# Designing a minibinder against a VRR-NUC domain

A tryptophan on a strand is the most distinctive residue of this site on the VRR-NUC domain from Eubacteriales. The binder is a helical protein of 90 residues. All structures and binding outcomes here come from computation, not experiment.

Target sequence: MAKTPEGKFQEQVIKYLKSLNNCWYVKIWGGGFMKSGIPDILCCIGGKFIAVELKAEGGKPSALQEYNIEKINKCGGLGYILYPNQFEQFKKEIESYDS

Starting binder: MNEFNRAFANLFGEIVAMVKEQAKDPSVSKKAVRQRAQVLKLFLKYPKDLHADQKYLKAAGFTKADGEEMIALAEDFEAQLDAIIRKYLQ

The two are predicted to dock like this:
């Protein structure tokens, strides 16, 4: 039940991911993961590891979330801290992996 | 097992079980499932590296034993994914 601005944005992003041809995703749900900074969504899009941390407008990523995204990028994935005003660019970037 | 590690084990156990069922399903592309398993293995390197970091453990309020437990969980899930690949996705 996503009544917050961040939750509404998550619904939009999930709807988009479901529309892709070669996207498999899992939602990492659970309040306990906040301490680890584990991203909200893990994706396999055309075989590419893509991880997404969602933020509502005005939200601030923790240092741990930023560190985690950096580590994901270094492992050969694509890590995103994604705000609503970046959503269109995000779609453009990941569509190339969807084939 | 602390609450965080238990939540991780439960969630990732469900994800790995899902991938195993996909691997056994002849209607699902083996290439696609292999890619998903490989993505999950890449992801699992991250919590291992993080929970080996003493600065992170202290900041998060985790003991050294908590970190070692998380690393062992991640290694077990990696082994399960490798076994799925070997058995079903060759």
């Amino acid at each position: 039940m996503a009544k917050t601005p961040e939750g509404k944005f998550q619904e939009q992003v999930i709807k988009y991911l479901k529309s892709l041809n070669n996207c498999w995703y899992v939602k990492i749900w659970g309040g306990g993961f906040m301490k680890s900074g584990i991203p909200d969504i893990l994706c396999c899009i055309g075989g590419k590891f893509i991880a997404v941390e969602l933020k509502a407008e005005g939200g601030k990523p923790s240092a741990l979330q930023e560190y985690n995204i950096e580590k994901i990028n270094k492992c050969g994935g694509l890590g995103y801290i994604l705000y609503p005003n970046q959503f269109e660019q995000f779609k453009k970037e990941i569509e190339s992996y969807d084939s | 097992m602390n609450e965080f590690n238990r939540a991780f084990a439960n969630l990732f156990g469900e994800i790995v079980a899902m991938v195993k069922e996909q691997a056994k399903d002849p209607s699902v592309s083996k290439k696609a499932v292999r890619q998903r398993a490989q993505v999950l293995k890449l992801f699992l390197k991250y919590p291992k590296d993080l929970h080996a970091d003493q600065k992170y453990l202290k900041a998060a309020g985790f003991t050294k034993a908590d970190g070692e437990e998380m690393i062992a969980l991640a290694e077990d899930f990696e082994a399960q994914l490798d076994a799925i690949i070997r058995k079903y996705l060759q």

Each variant is compared with the parent sequence, the best design so far.

## H51→F

Problem: What does phenylalanine do at binder position 51, in helix 2?

Solution: Predicted affinity rises, and F51 is carried forward. Neither side chain touches the target steadily, so the effect may be indirect. Elsewhere, binder F4 gains target I38, binder V39 gains target G47, and binder Y56 trades packing on target S36 for a hydrogen bond to its backbone.

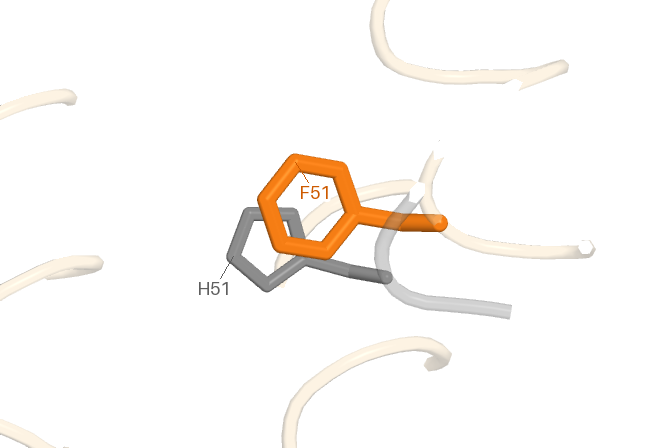
H51→F, with the old side chain gray and the new one orange; target residues, blue in close-ups, are too distant to appear. These views use one predicted model apiece and draw its polar contacts as dashes; the text goes by what most predictions agree on, which may be fewer bonds.

## R36→F

Problem: Can an aromatic ring replace this helix 2 arginine?

Solution: Predicted affinity falls sharply. Binder R36 lies against target W24 and C44, whereas the variant has no reliable binding pose. A broad, rigid ring may not fit where the flexible chain does.

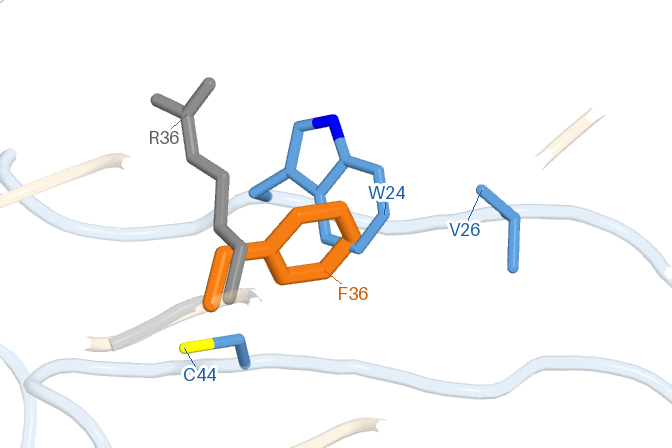
R36→F, overlaid on the parent's pose, with target W24, V26 and C44.

## Y56→N

Problem: What follows when this helix 3 tyrosine becomes asparagine?

Solution: The modelled interface deteriorates severely, leaving no dependable pose. Binder Y56 hydrogen-bonds to the backbone of target S36 and rests on target L64 and Y67. Asparagine is probably too short to do both.

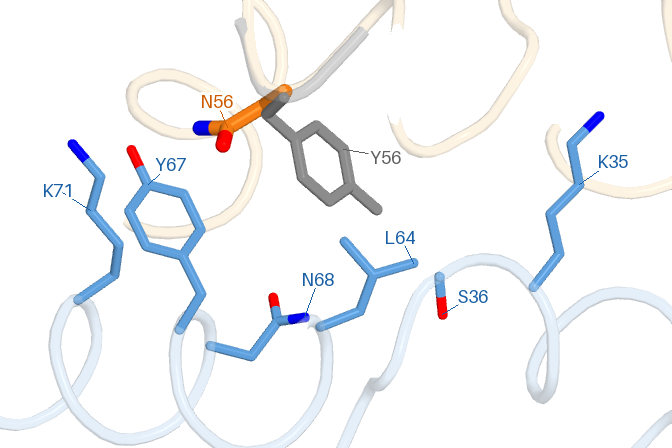
Y56→N, overlaid on the parent's pose, with target S36, L64 and Y67.

## Y46→F

Problem: Does this helix 2 tyrosine need its hydroxyl?

Solution: Removing it is predicted to be harmless, though the parent stays. Binder F46 loses the hydrogen bond to target N68 but still packs against N68, K71 and I72, and adds I38. The ring seems to matter more than the hydroxyl.

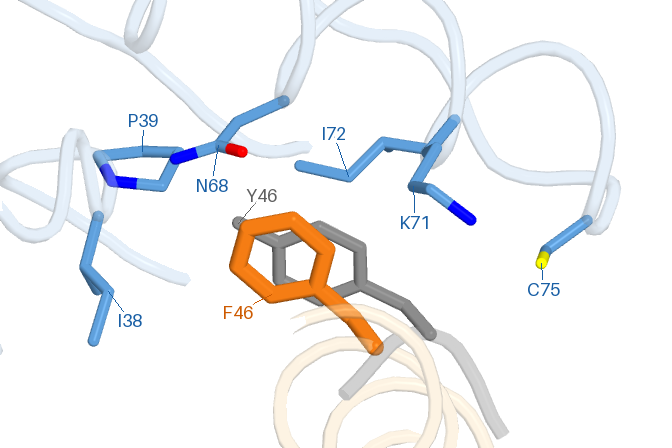
Y46→F beside target I38, N68, K71 and I72.

## L42→F + F62→D

Problem: How does the binder fare with a ring added in helix 2 and an acid in a loop?

Solution: Computed binding goes down. Binder F42 keeps target F49 and adds C75, while binder D62 replaces packing on target K35 with a salt bridge. However, binder Y46 loses target K71 and I72, and binder Y56 loses its backbone hydrogen bond. Either change could be responsible.

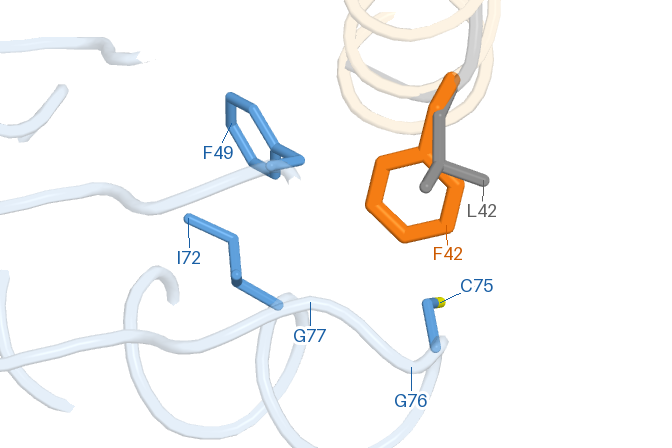
L42→F beside target F49, I72 and C75.

## L50→H

Problem: Does histidine suit this helix 2 position?

Solution: Predicted affinity decreases steeply. Binder L50 leans on target Y67, but with histidine the placement becomes uncertain. A polar ring is probably a poor substitute for that hydrophobic contact.

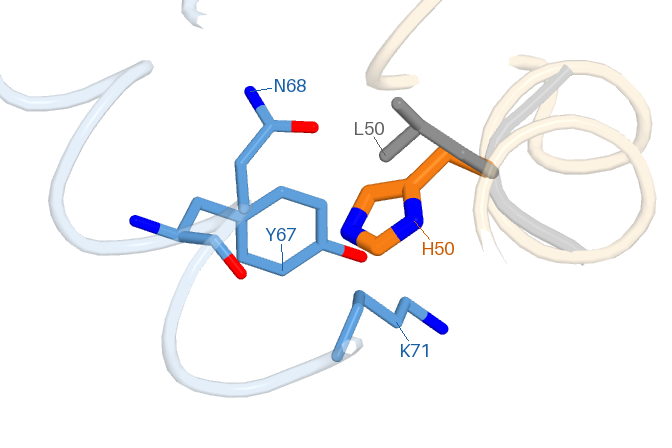
L50→H, overlaid on the parent's pose, with target Y67, N68 and K71.

## F43→L

Problem: Can a smaller hydrophobic residue serve here in helix 2?

Solution: The change is predicted to be very harmful. Binder F43 sits on target L42 and F49, and the leucine variant cannot be placed reliably. Leucine may leave this nonpolar patch underfilled.

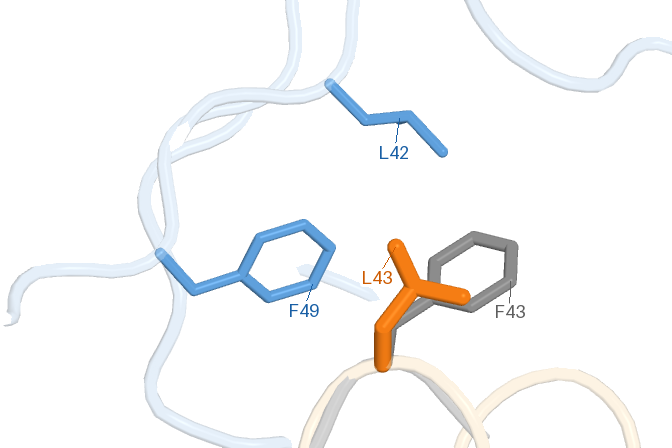
F43→L beside target L42 and F49.

## L11→R

Problem: What happens when helix 1 exchanges a leucine for arginine?

Solution: The modelled interface improves, and R11 joins the parent sequence. Binder L11 touches target I28 and F33; arginine keeps I28, gives up F33 and hydrogen-bonds to the backbone of target K27. Its long chain plausibly supplies packing while its tip reaches a polar partner. Binder F8, M18 and L50 also gain packing.

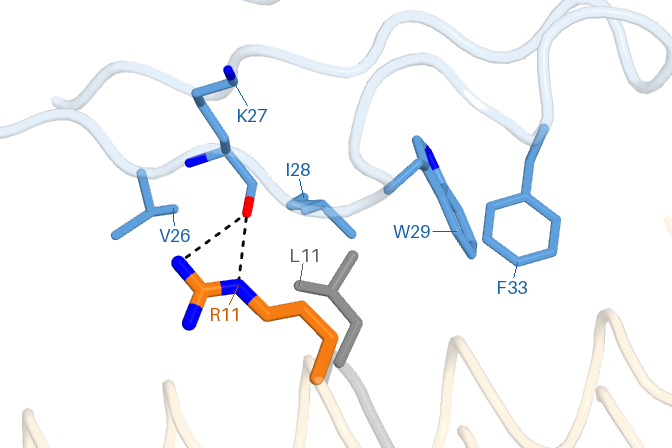
L11→R beside target K27, I28 and F33.

## E3→L + R36→V

Problem: What comes of replacing charges in helices 1 and 2 with aliphatic residues?

Solution: Predicted affinity holds steady, and the parent stays. Binder E3 only grazes target F33, and L3 has no lasting contact. Binder V36 retains target W24 and C44, although binder M18 loses target V26 and binder V19 loses W24.

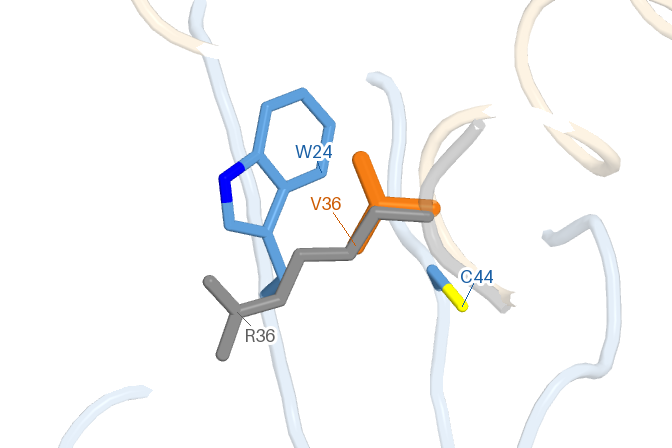
R36→V beside target W24 and C44.

## R36→L

Problem: How does leucine alone fare at binder position 36?

Solution: Computed binding is about the same, so R36 remains. Leucine also packs against target W24 and C44. With the valine and phenylalanine variants, this suggests that the position needs an aliphatic shape more than a charge.

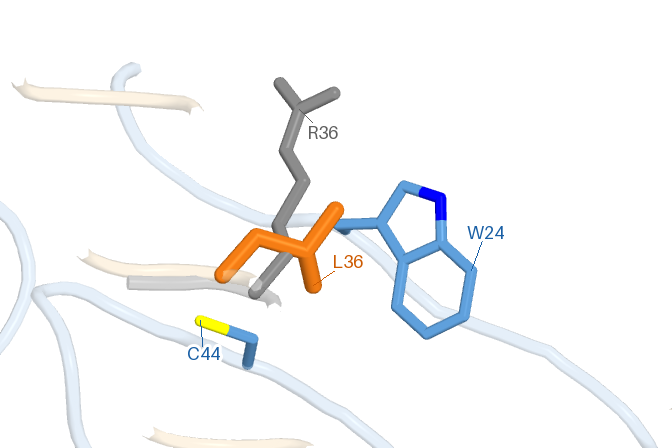
R36→L beside target W24 and C44.

## F43→Y

Problem: What does adding a hydroxyl to this helix 2 ring do?

Solution: Predicted affinity falls a long way, and no convincing pose remains. In the parent sequence, binder F43 contacts target I28, L42 and F49. A hydroxyl may be hard to accommodate among them in this background.

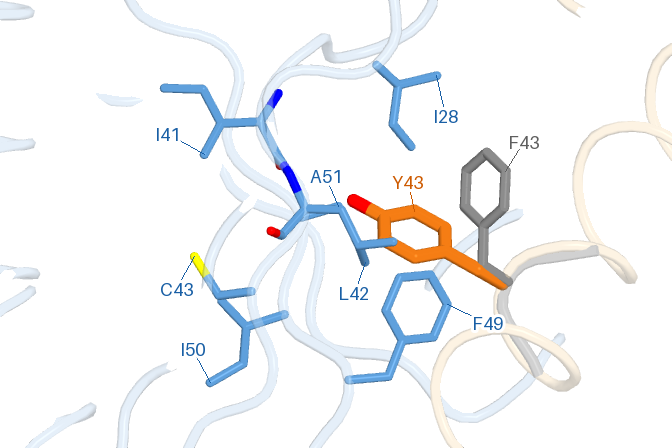
F43→Y, overlaid on the parent's pose, with target I28, L42 and F49.

## Y56→L

Problem: Can leucine stand in for the helix 3 tyrosine?

Solution: The modelled interface deteriorates badly. Binder Y56 reaches target L64 and the backbone of S36, while the leucine variant has no settled pose. Hydrophobicity alone seems insufficient.

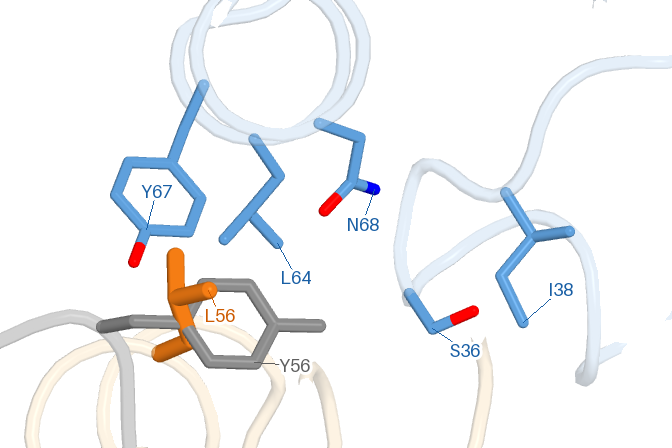
Y56→L beside target S36, L64 and Y67.

## A32→R + F43→Y

Problem: What happens when these helix 2 changes are made together?

Solution: Predicted affinity increases greatly, and both are carried forward. Binder A32 has no steady contact, but R32 hydrogen-bonds to target N22 and the backbone of N21. Binder Y43 keeps target I28, L42 and F49. Binder Q35 also gains a hydrogen bond to N22, and binder D49 a salt bridge to target K74.

Because F43→Y alone is predicted to harm the same parent, R32 probably makes the difference, perhaps by anchoring helix 2. It is never tested alone, so the pairing may matter.

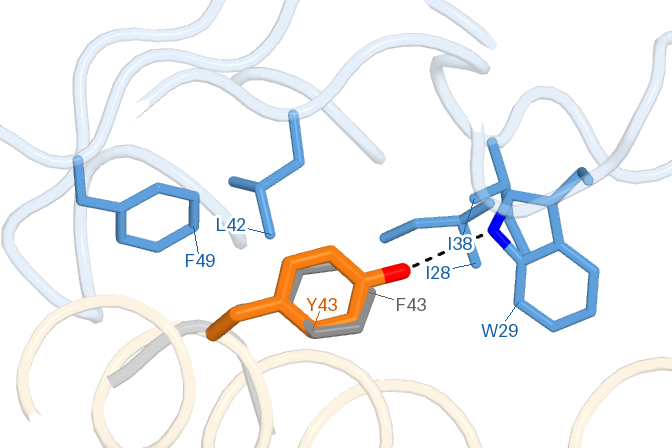
F43→Y beside target I28, L42 and F49.

## E3→Q + M18→L

Problem: What is the effect of these conservative changes in helix 1?

Solution: Computed binding goes down drastically, with no trustworthy pose. Binder M18 packs against target W24, whereas binder E3 merely brushes target F33. Losing methionine's flexible reach is a plausible cause, but neither change is isolated.

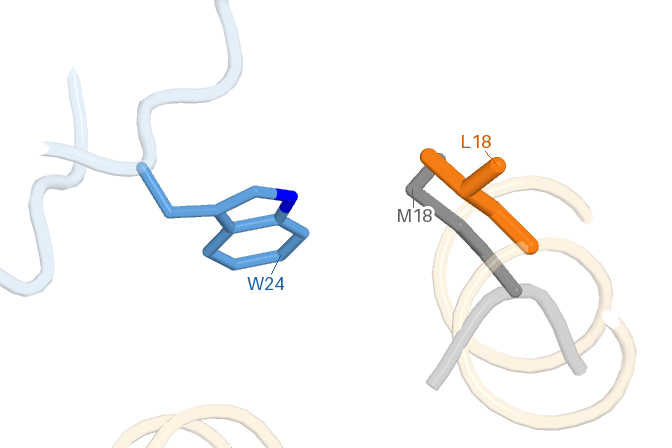
M18→L beside target W24.

## L40→F + L42→A

Problem: What if one helix 2 leucine grows and another shrinks?

Solution: Predicted affinity decreases. Binder F40 extends from target W24 to target V26 and L42, and binder A42 still touches target F49. Yet binder R32 loses its hydrogen bond to target N22, and binder D49 its salt bridge to target K74. Together the changes may shift the helix.

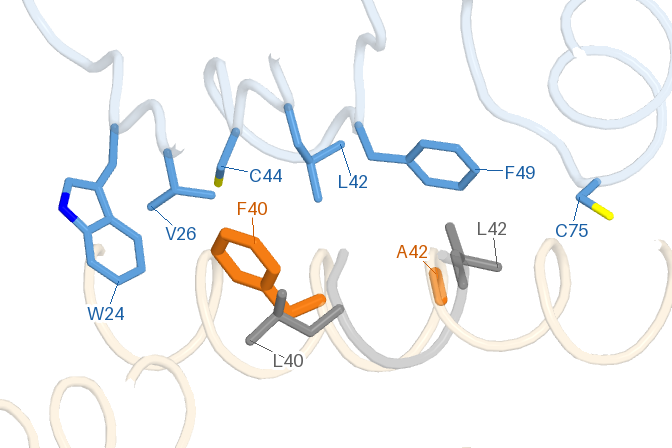
L40→F + L42→A beside target W24, V26, L42 and F49.

## R11→P + Y56→F

Problem: How do proline in helix 1 and phenylalanine in helix 3 fare?

Solution: The pair is predicted to be highly harmful. Binder P11 loses the hydrogen bond to target K27, scarcely reaches I28 and may distort its helix. Binder F56 packs against target S36 and L64 but loses the backbone hydrogen bond and target Y67. Their separate effects are unknown.

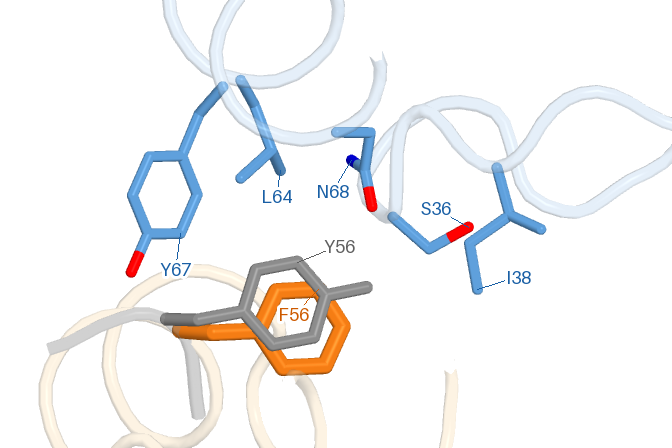
Y56→F beside target S36, L64 and Y67.

## V28→E + D82→E

Problem: What do glutamates in a binder loop and helix 4 do?

Solution: Predicted affinity rises, and both are kept. Neither position touches the target steadily before or after, so the contacts do not explain the gain.

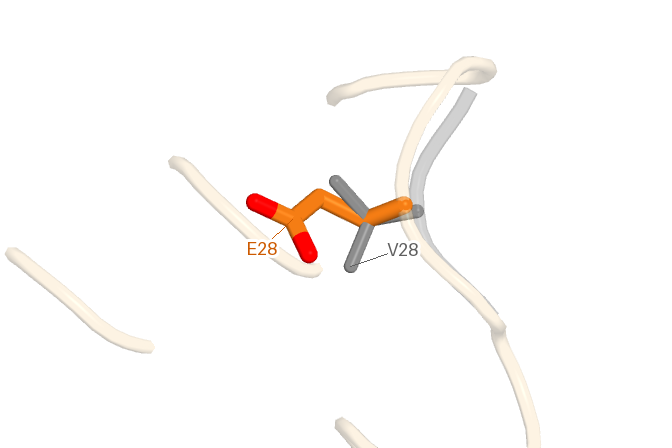
V28→E, with no target residue near enough to be drawn.

## What the target wants

The best design carries L11→R + V28→E + A32→R + F43→Y + H51→F + D82→E, and its predicted affinity is far above that of the starting binder.

Final binder: MNEFNRAFANRFGEIVAMVKEQAKDPSESKKRVRQRAQVLKLYLKYPKDLFADQKYLKAAGFTKADGEEMIALAEDFEAQLEAIIRKYLQ

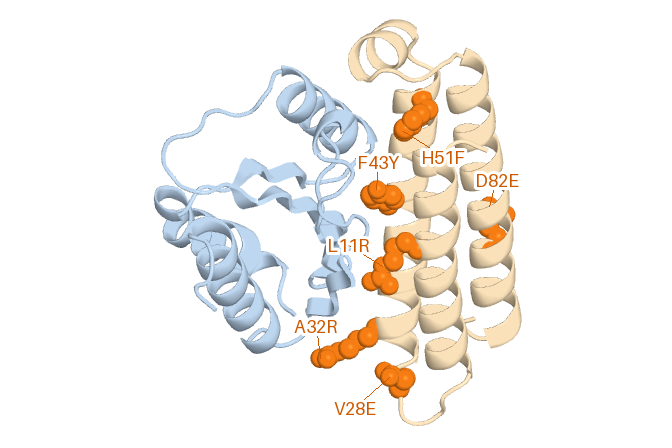
The final complex, with the target pale blue, the binder pale orange and changed side chains as orange spheres.

The predictions favor a hydrophobic core. Binder I15, M18, V19, L40 and the aliphatic chain at 36 cover target W24. An aromatic ring at binder 43 covers target I28, L42 and F49, with tyrosine favored only alongside R32. Tyrosine or phenylalanine at binder 46 lies against target N68, K71 and I72, and binder L50 against target Y67.

Around that core, they favor long side chains with hydrogen-bonding tips: binder R11 at the backbone of target K27, binder R32 at target N21 and N22, and binder Y56 at the backbone of target S36. Binder D49 offers an acid to target K71 and K74.

They disfavor phenylalanine at binder 36, leucine at 43, histidine at 50, and asparagine or leucine at 56. Extra packing at one position is also no guarantee of better predicted binding when contacts elsewhere are lost.